# Tuning a nanobody against an ATP-cone protein

The target was an ATP-cone domain-containing protein from the archaeal group Candidatus Methanofastidiosa, and the sequence used may be just one of its domains. The site was a mostly helical surface mixing hydrophobic, polar and charged side chains.

Target sequence: MTDVIKRDGRRERFDEEKLKASILAAAREAGVMSKRGVEDLIENVSATVIAFSRGKKEVETKTLKDMILTDLDRVEKRISEAWREFDRTKQ

The starting binder, a 116-residue nanobody: QLQLVESGGGLVQAGGSLRLSCTASGSFFNIGWFRQGPGKEREFVAVILVSKDPAYYVDSVKGRFTISRDNAKNTLYLQMNSLKSEDTAVYYCAAFYLGYQPRWYWGKGTRVTVSS

Co-folded model of the target and the binder:
């Protein structure tokens, strides 16, 4: 069982579906939902983060976001740009 | 058809080093290492993302293990330093396949035994 440590120090249980929903929301904001393969892309990016998270008792939200944005920057930058625009707390 | 072949495992004294190699036949999205110790479930060790930067590690190996990739040879490496008895495991190379159904592809594993 993995917990996610939020910026404010709160703890939540890592939720795979919540992670995927966040990426999906960014894809909708970027206007790319009609692009072929976008749902498979979300699954692929999520799979790496899920595997990483299973190796840890806790993970910081920032780390999970950095992993996701790194992959998206290379495979569909429009999604990562939309995410960064929403999340102005990215350093 | 899609194959991952590990090598470099063996017997090593605690405090020693080993380098594991994994040669891939084809392109993958992300690639990394998992391990399975005696009587344990398979656990994540390290992954290198498509860009080679950054790499991510399980906490217990940070500072001791380094993952790297040689794109010209389509080969993934895991440099393991300061080995401990708890690092004893079968180490698996694993790659994530891009496609309609996301799935991990696994090598057959290479055994690492760390003796005191």
């Amino acid at each position: 069982m993995t917990d996610v440590i939020k910026r404010d120090g709160r703890r939540e249980r890592f939720d795979e579906e919540k992670l995927k929903a966040s990426i999906l929301a960014a894809a909708r904001e970027a206007g790319v939902m009609s692009k072929r393969g976008v749902e498979d892309l979300i699954e692929n990016v999520s799979a790496t983060v899920i595997a990483f998270s299973r190796g840890k008792k806790e993970v910081e939200t920032k780390t999970l976001k950095d992993m996701i944005l790194t992959d998206l920057d290379r495979v569909e930058k429009r999604i990562s740009e939309a995410w960064r625009e929403f999340d102005r707390t990215k350093q | 058809q899609l194959q991952l072949v590990e090598s470099g495992g063996g017997l090593v004294q605690a405090g020693g080093s080993l380098r594991l190699s994994c040669t891939a036949s084809g392109s993958f999205f992300n690639i990394g290492w998992f391990r399975q110790g005696p009587g344990k479930e398979r656990e994540f060790v390290a992954v290198i993302l498509v860009s080679k930067d950054p790499a991510y590690y399980v906490d217990s190996v940070k500072g001791r293990f380094t993952i790297s990739r040689d794109n010209a040879k389509n080969t993934l490496y895991l440099q393991m330093n300061s080995l401990k008895s708890e690092d004893t495991a079968v180490y698996y190379c694993a790659a994530f396949y891009l496609g309609y159904q996301p799935r991990w592809y696994w090598g057959k594993g290479t055994r690492v035994t760390v003796s005191s």

Residues are numbered sequentially along each chain, not by an antibody scheme. At the outset, the binder's Phe29 lay against the target's Asn44, Asp71 and Val75, while its Asn30 hydrogen-bonded to the target's Thr48 and Asp71.

All structures and binding changes here were predicted by computer, not observed in an experiment. Each mutant was built on the best design so far, the baseline, and its mutations were kept only if it did better.

## 1. Proline 102 to glycine

The binder's Pro102 only grazed the target's Asn44. Once glycine was introduced, the nanobody became a far tighter predicted binder and the new baseline. Gly102 also just grazed that asparagine, but the backbone of the binder's Phe29 gained a hydrogen bond to the target's Arg74. Removing the rigid proline may have let the binder settle more comfortably.

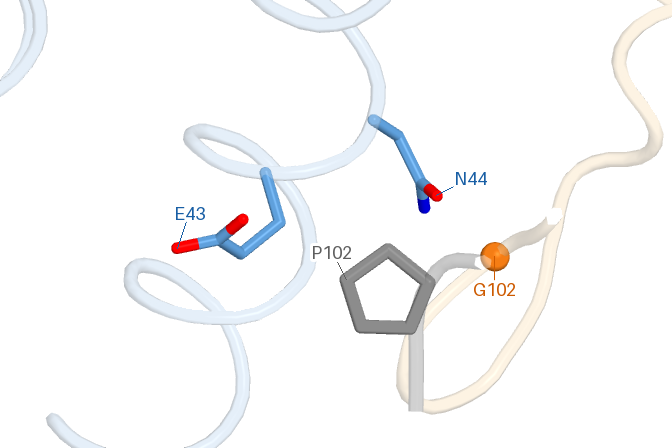
Proline 102 to glycine near the target's Glu43 and Asn44, with the old side chain gray, the new one orange and target residues blue. In every panel, a dashed line is a polar contact in that particular model; the text counts only contacts that most of the models share.

## 2. Phenylalanine 29 to tyrosine

The binder's Phe29 now rested on the target's Asp71, Arg74 and Val75. Swapped into the baseline, tyrosine severely impaired predicted binding. It lost the Asp71 contact and the backbone bond to Arg74, and the binder's Leu49, Ser51 and Tyr100 lost contacts too. The added hydroxyl may have been hard to accommodate in this partly hydrophobic spot.

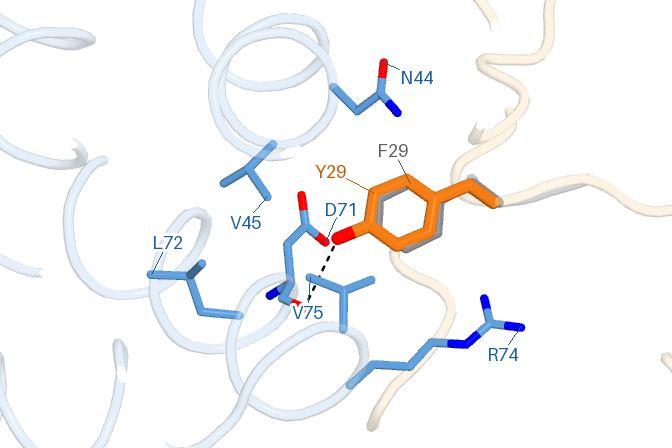
Phenylalanine 29 to tyrosine beside the target's Asp71, Arg74 and Val75.

## 3. Glutamine 101 to asparagine, glycine 102 to serine

The binder's Gln101 had no stable contact, and Gly102 skimmed the target's Asn44. Relative to the baseline, asparagine and serine at these positions lowered predicted affinity. Ser102 brushed the target's Glu43 and Asn44, and the binder's Phe29 gained contacts, but its Tyr100 left the target's Arg36. Losing glycine's flexibility is a possible cause, though neither mutation was tested alone.

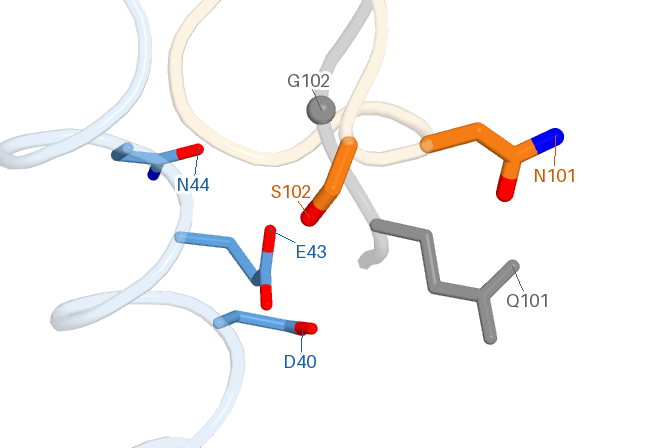
Glutamine 101 to asparagine and glycine 102 to serine near the target's Asp40, Glu43 and Asn44.

## 4. Tyrosine 100 to aspartate

The binder's Tyr100 leaned on the target's Arg36. The computed verdict on the aspartate mutant was a greatly impaired binder. Although a negative charge might seem a natural partner for arginine, the mutant could not be placed reliably on the target, so no new contacts could explain the loss.

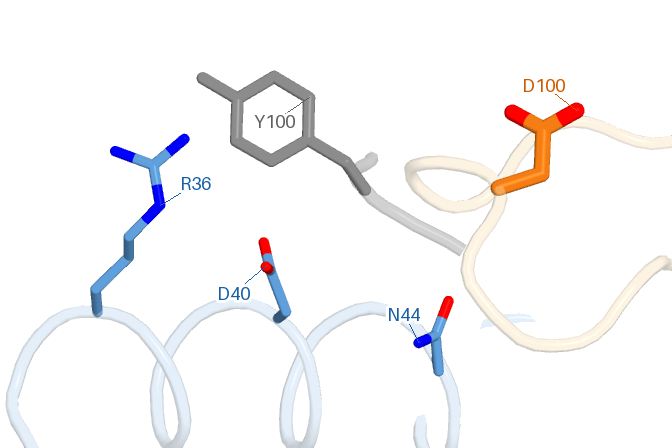
Tyrosine 100 to aspartate, laid onto the earlier design's pose, near the target's Arg36, Asp40 and Asn44.

## 5. Aspartate 53 to glycine, glutamine 101 to proline

Neither Asp53 nor Gln101 of the binder touched the target consistently. Putting glycine and proline in their places was a predicted improvement, and both joined the baseline.

The new residues made no lasting contacts either. Elsewhere, the binder's Asn30 met the target's Thr48, its Tyr100 met the target's Asp40, and its Leu49 backbone bonded to the target's Arg74, while some other contacts lapsed. The gain probably came through loop shape, but cannot be assigned to either mutation.

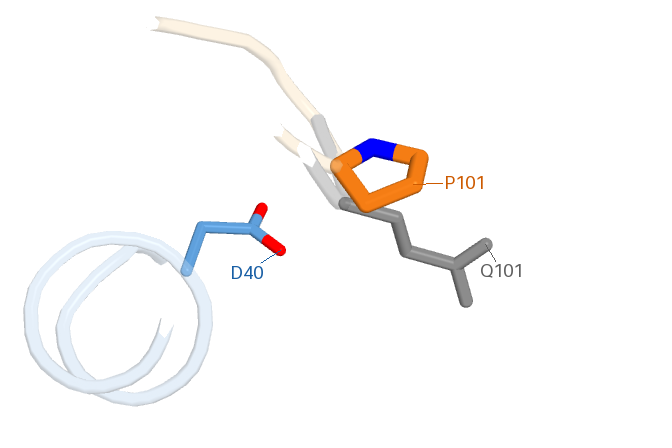
Glutamine 101 to proline near the target's Asp40.

## 6. Leucine 49 to tyrosine

The binder's Leu49 sat against the target's Met67 and Thr70. Computationally, the tyrosine mutant bound unfavorably compared with the baseline. The ring kept both contacts and reached the target's Asp71, but the backbone bond to Arg74 disappeared. The extra bulk may have shifted its neighbors, since the binder's Asn30 also lost its packing against the target's Thr48.

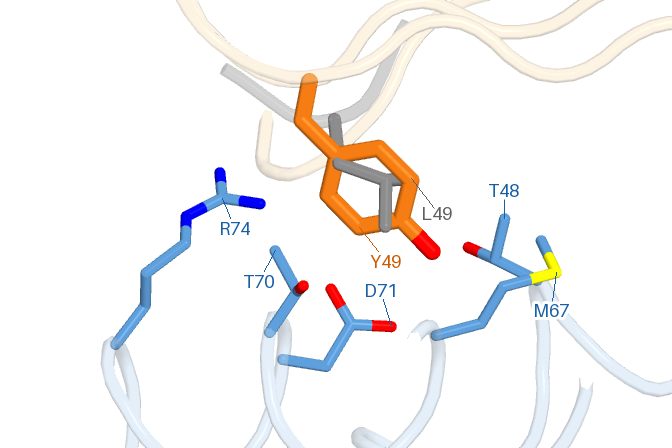
Leucine 49 to tyrosine beside the target's Met67, Thr70, Asp71 and Arg74.

## 7. Phenylalanine 29 to arginine, glycine 99 to methionine

The binder's Phe29 covered the target's Asp71, Arg74 and Val75, and its Gly99 backbone bonded to the target's Asn44. Once arginine and methionine went in, the nanobody became a much weaker predicted binder.

Arg29 formed a salt bridge with the target's Asp71 and a hydrogen bond to Asn44, while Met99 found no steady partner. Binder positions 29, 30 and 49 all lost hydrogen bonds to the target's Arg74. The salt bridge apparently could not repay those losses, whichever mutation caused them.

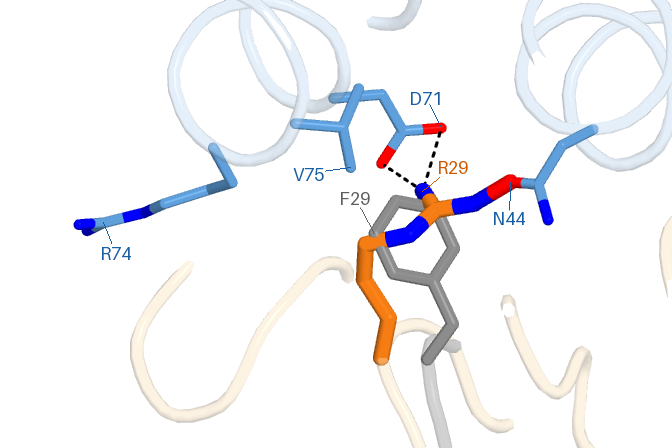
Phenylalanine 29 to arginine among the target's Asn44, Asp71, Arg74 and Val75.

## 8. Phenylalanine 96 to arginine

The binder's Phe96 lay on the target's Asn44 and Ala47. Swapped into the baseline, arginine boosted predicted binding and was carried forward. It kept both contacts and added a hydrogen bond to Asn44. The binder's Phe29 also spread onto the target's Asn44 and Val45, although its Leu49 and Gly99 lost backbone bonds. Arginine probably suited this spot by combining a long stem for packing with a polar tip.

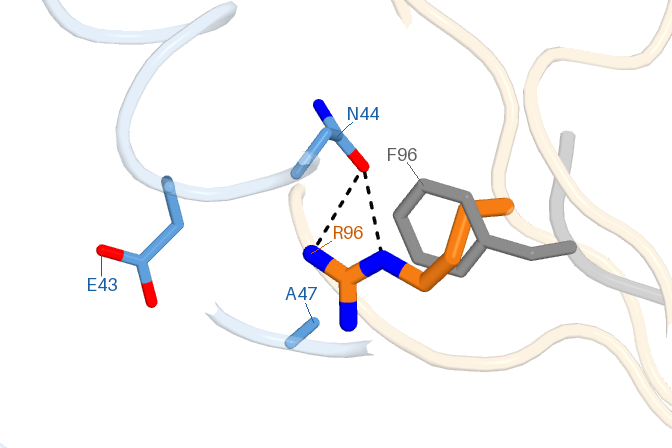
Phenylalanine 96 to arginine beside the target's Glu43, Asn44 and Ala47.

## 9. Phenylalanine 29 to leucine, lysine 52 to glycine

By now the binder's Phe29 touched the target's Leu41, Asn44, Val45, Asp71, Arg74 and Val75, while its Lys52 had no regular partner. Leucine and glycine together kept predicted affinity at about baseline and were not retained. Leu29 held on to Asn44, Val45, Val75 and the backbone bond to Arg74, which seemed to be enough.

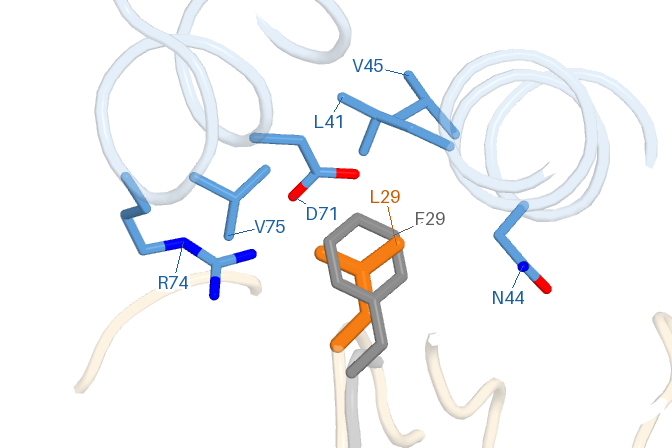
Phenylalanine 29 to leucine near the target's Asn44, Val45, Arg74 and Val75.

## 10. Arginine 96 to asparagine

The binder's Arg96 bonded to the target's Asn44 and lay against Ala47. For the asparagine mutant, the predicted verdict was an impaired binder. Asn96 only skimmed the target's Asn44, Ala47 and Thr48, and the binder's Leu98 lost its packing, despite gains elsewhere. Asparagine was probably too short to do arginine's job.

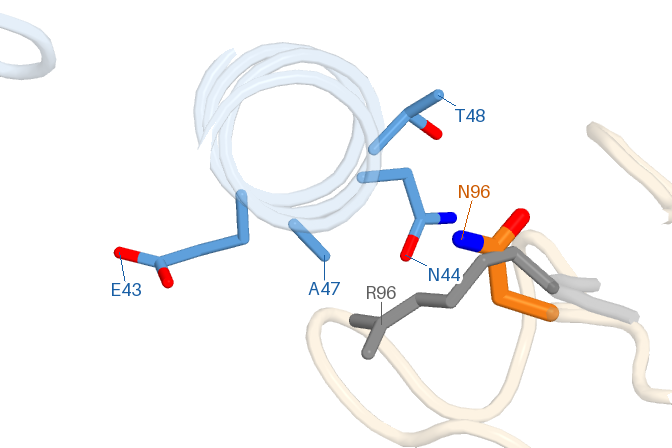
Arginine 96 to asparagine near the target's Asn44, Ala47 and Thr48.

## 11. Phenylalanine 29 to leucine

The binder's Phe29 spanned the target from Leu41 across to Val75. Leucine on its own was a predicted wash, leaving the baseline unchanged. It packed against only the target's Asn44 and Val45 but kept the backbone bond to Arg74. The binder's Asp59 gained hydrogen bonds to the target's backbone at Gly55 and Lys57, perhaps offsetting the smaller footprint.

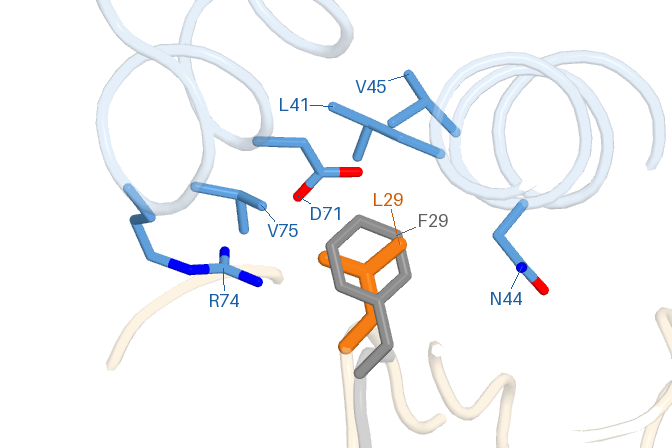
Phenylalanine 29 to leucine among the target's Leu41, Asn44, Val45 and Arg74.

## 12. Serine 51 to alanine

The binder's Ser51 had no persistent contact at this stage. Computationally, the alanine mutant bound comparably to the baseline. Ala51 found no partner either, suggesting that the hydroxyl had contributed little.

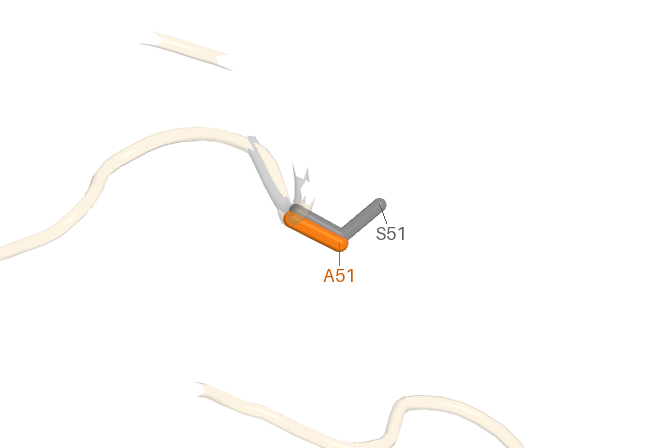
Serine 51 to alanine, with no target residue close enough to draw.

## 13. Leucine 49 to tryptophan

The binder's Leu49 still rested on the target's Met67 and Thr70. Once tryptophan replaced it, the nanobody became a far weaker predicted binder. No reliable bound arrangement emerged, so crowding by the large ring is only a plausible guess.

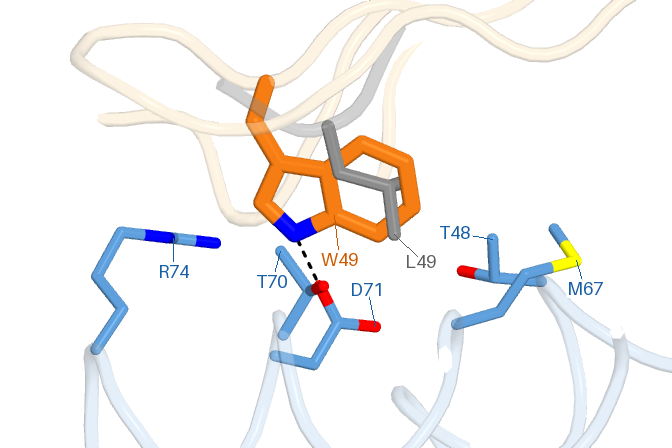
Leucine 49 to tryptophan with the target's Thr48, Met67 and Thr70.

## 14. Asparagine 30 to arginine

The binder's Asn30 hydrogen-bonded to the target's Thr48, Asp71 and Arg74. Placed in the baseline, arginine impaired predicted binding. It kept the Thr48 bond and made a salt bridge with Asp71, but lost the bond to Arg74. A compact amide both donates and accepts hydrogen bonds, which probably served better than a positive charge beside the target's own arginine.

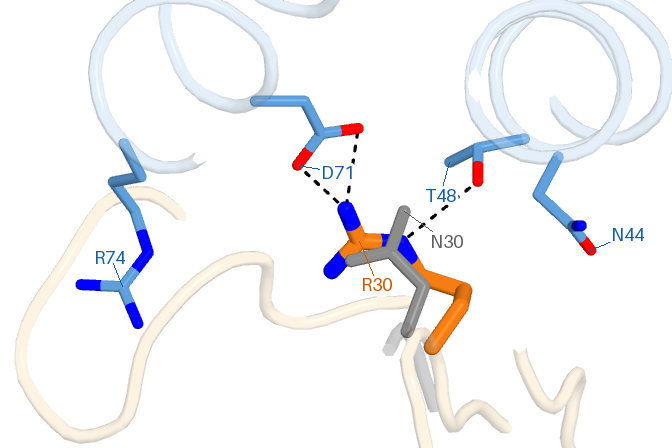
Asparagine 30 to arginine beside the target's Thr48, Asp71 and Arg74.

## 15. Arginine 96 to lysine

The binder's Arg96 touched the target's Ala47 and hydrogen-bonded to Asn44. Against the baseline, lysine lowered predicted affinity. It preserved the charge and local packing but not the hydrogen bond, and the binder's Phe29 and Leu98 lost contacts. Positive charge alone apparently could not replace arginine's broad hydrogen-bonding tip.

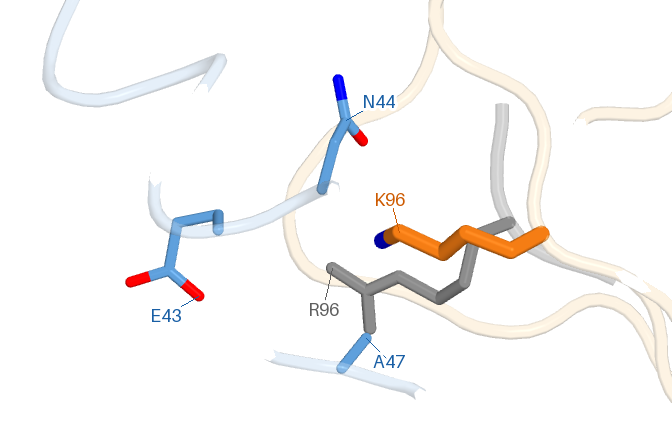
Arginine 96 to lysine near the target's Glu43, Asn44 and Ala47.

## 16. Phenylalanine 29 to tyrosine

Tyrosine was tried again, now that the binder's Phe29 also reached the target's Leu41, Asn44 and Val45. The result was a predicted impairment. Tyr29 kept all of phenylalanine's contacts and added a hydrogen bond to the target's Asp71, so the contacts did not explain the loss. Stripping water from the hydroxyl may have cost more than the bond returned.

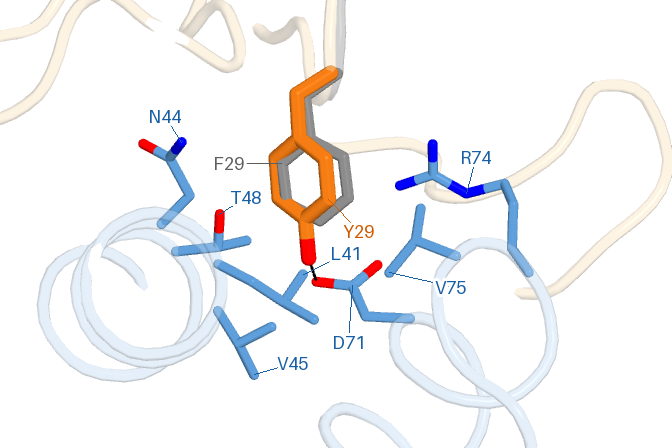
Phenylalanine 29 to tyrosine among the target's Leu41, Val45, Asp71 and Arg74.

## 17. Phenylalanine 28 to tyrosine, leucine 49 to tyrosine

The binder's Phe28 had no stable contact, while its Leu49 touched the target's Met67 and Thr70. Computationally, the double tyrosine mutant bound about as well as the baseline and was not kept. Tyr28 stayed unengaged, and Tyr49 added the target's Thr48 and Asp71. Unlike in mutant 6, position 49 had no backbone bond to lose, which may explain the milder result, though Tyr28 could also have contributed.

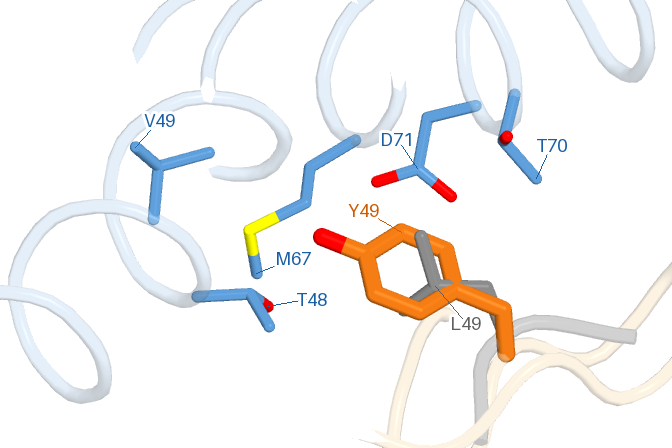
Leucine 49 to tyrosine beside the target's Thr48, Met67, Thr70 and Asp71.

## 18. Phenylalanine 29 to methionine

The binder's Phe29 bridged the target patches around Val45 and Val75. With methionine introduced, the nanobody was predicted to be neither appreciably tighter nor weaker. Like leucine, Met29 kept the target's Asn44 and Val45 and the backbone bond to Arg74, suggesting that hydrophobic character mattered more here than a ring.

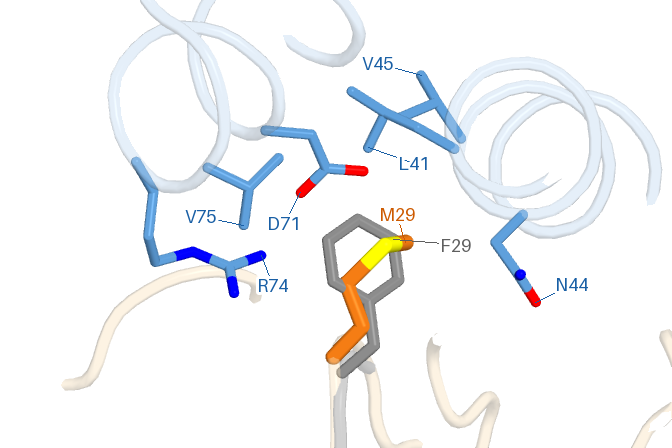
Phenylalanine 29 to methionine near the target's Asn44, Val45 and Arg74.

## What this target wants from a binder

The best design was mutant 8, predicted to bind far better than the start. It carried aspartate 53 to glycine, phenylalanine 96 to arginine, glutamine 101 to proline and proline 102 to glycine, and its interface was modelled with confidence.

Final sequence: QLQLVESGGGLVQAGGSLRLSCTASGSFFNIGWFRQGPGKEREFVAVILVSKGPAYYVDSVKGRFTISRDNAKNTLYLQMNSLKSEDTAVYYCAARYLGYPGRWYWGKGTRVTVSS

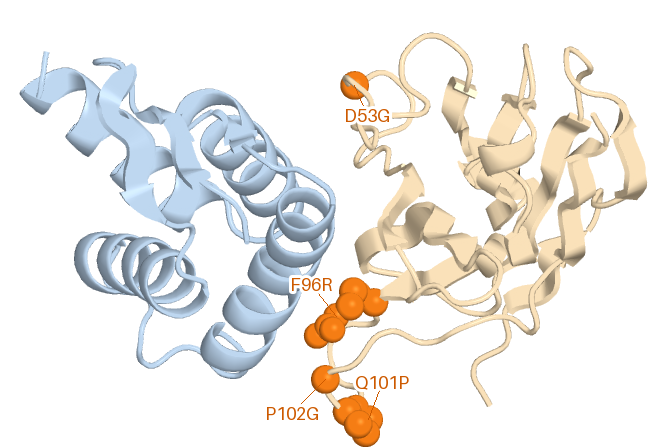
The final complex, with the target pale blue, the binder pale orange and side chains that differ from the start as orange spheres.

The predictions favored a hydrophobic side chain at binder position 29, against the target's Asn44 and Val45, with its backbone bonded to Arg74. Phenylalanine, leucine and methionine served about equally. They favored asparagine at 30 to link the target's Thr48, Asp71 and Arg74, arginine at 96 to bond with its Asn44, and a moderately sized leucine at 49 against its Met67 and Thr70.

Residues with little direct contact mattered too, notably the binder's Gly102 and, as a pair, Gly53 and Pro101. The rest of the interface included positions never varied, such as the binder's Phe44 and Tyr56 on the target's Phe52, and its Asp59 in a salt bridge with the target's Lys56.

The predictions argued against tyrosine at binder position 29, arginine at 30, tryptophan at 49, asparagine or lysine at 96, and aspartate at 100, while tyrosine at 49 was neutral at best. Every mutant that added a salt bridge or hydrogen bond to the target's Asp71 had weaker predicted binding, so an extra polar contact was not in itself a sign of a better design.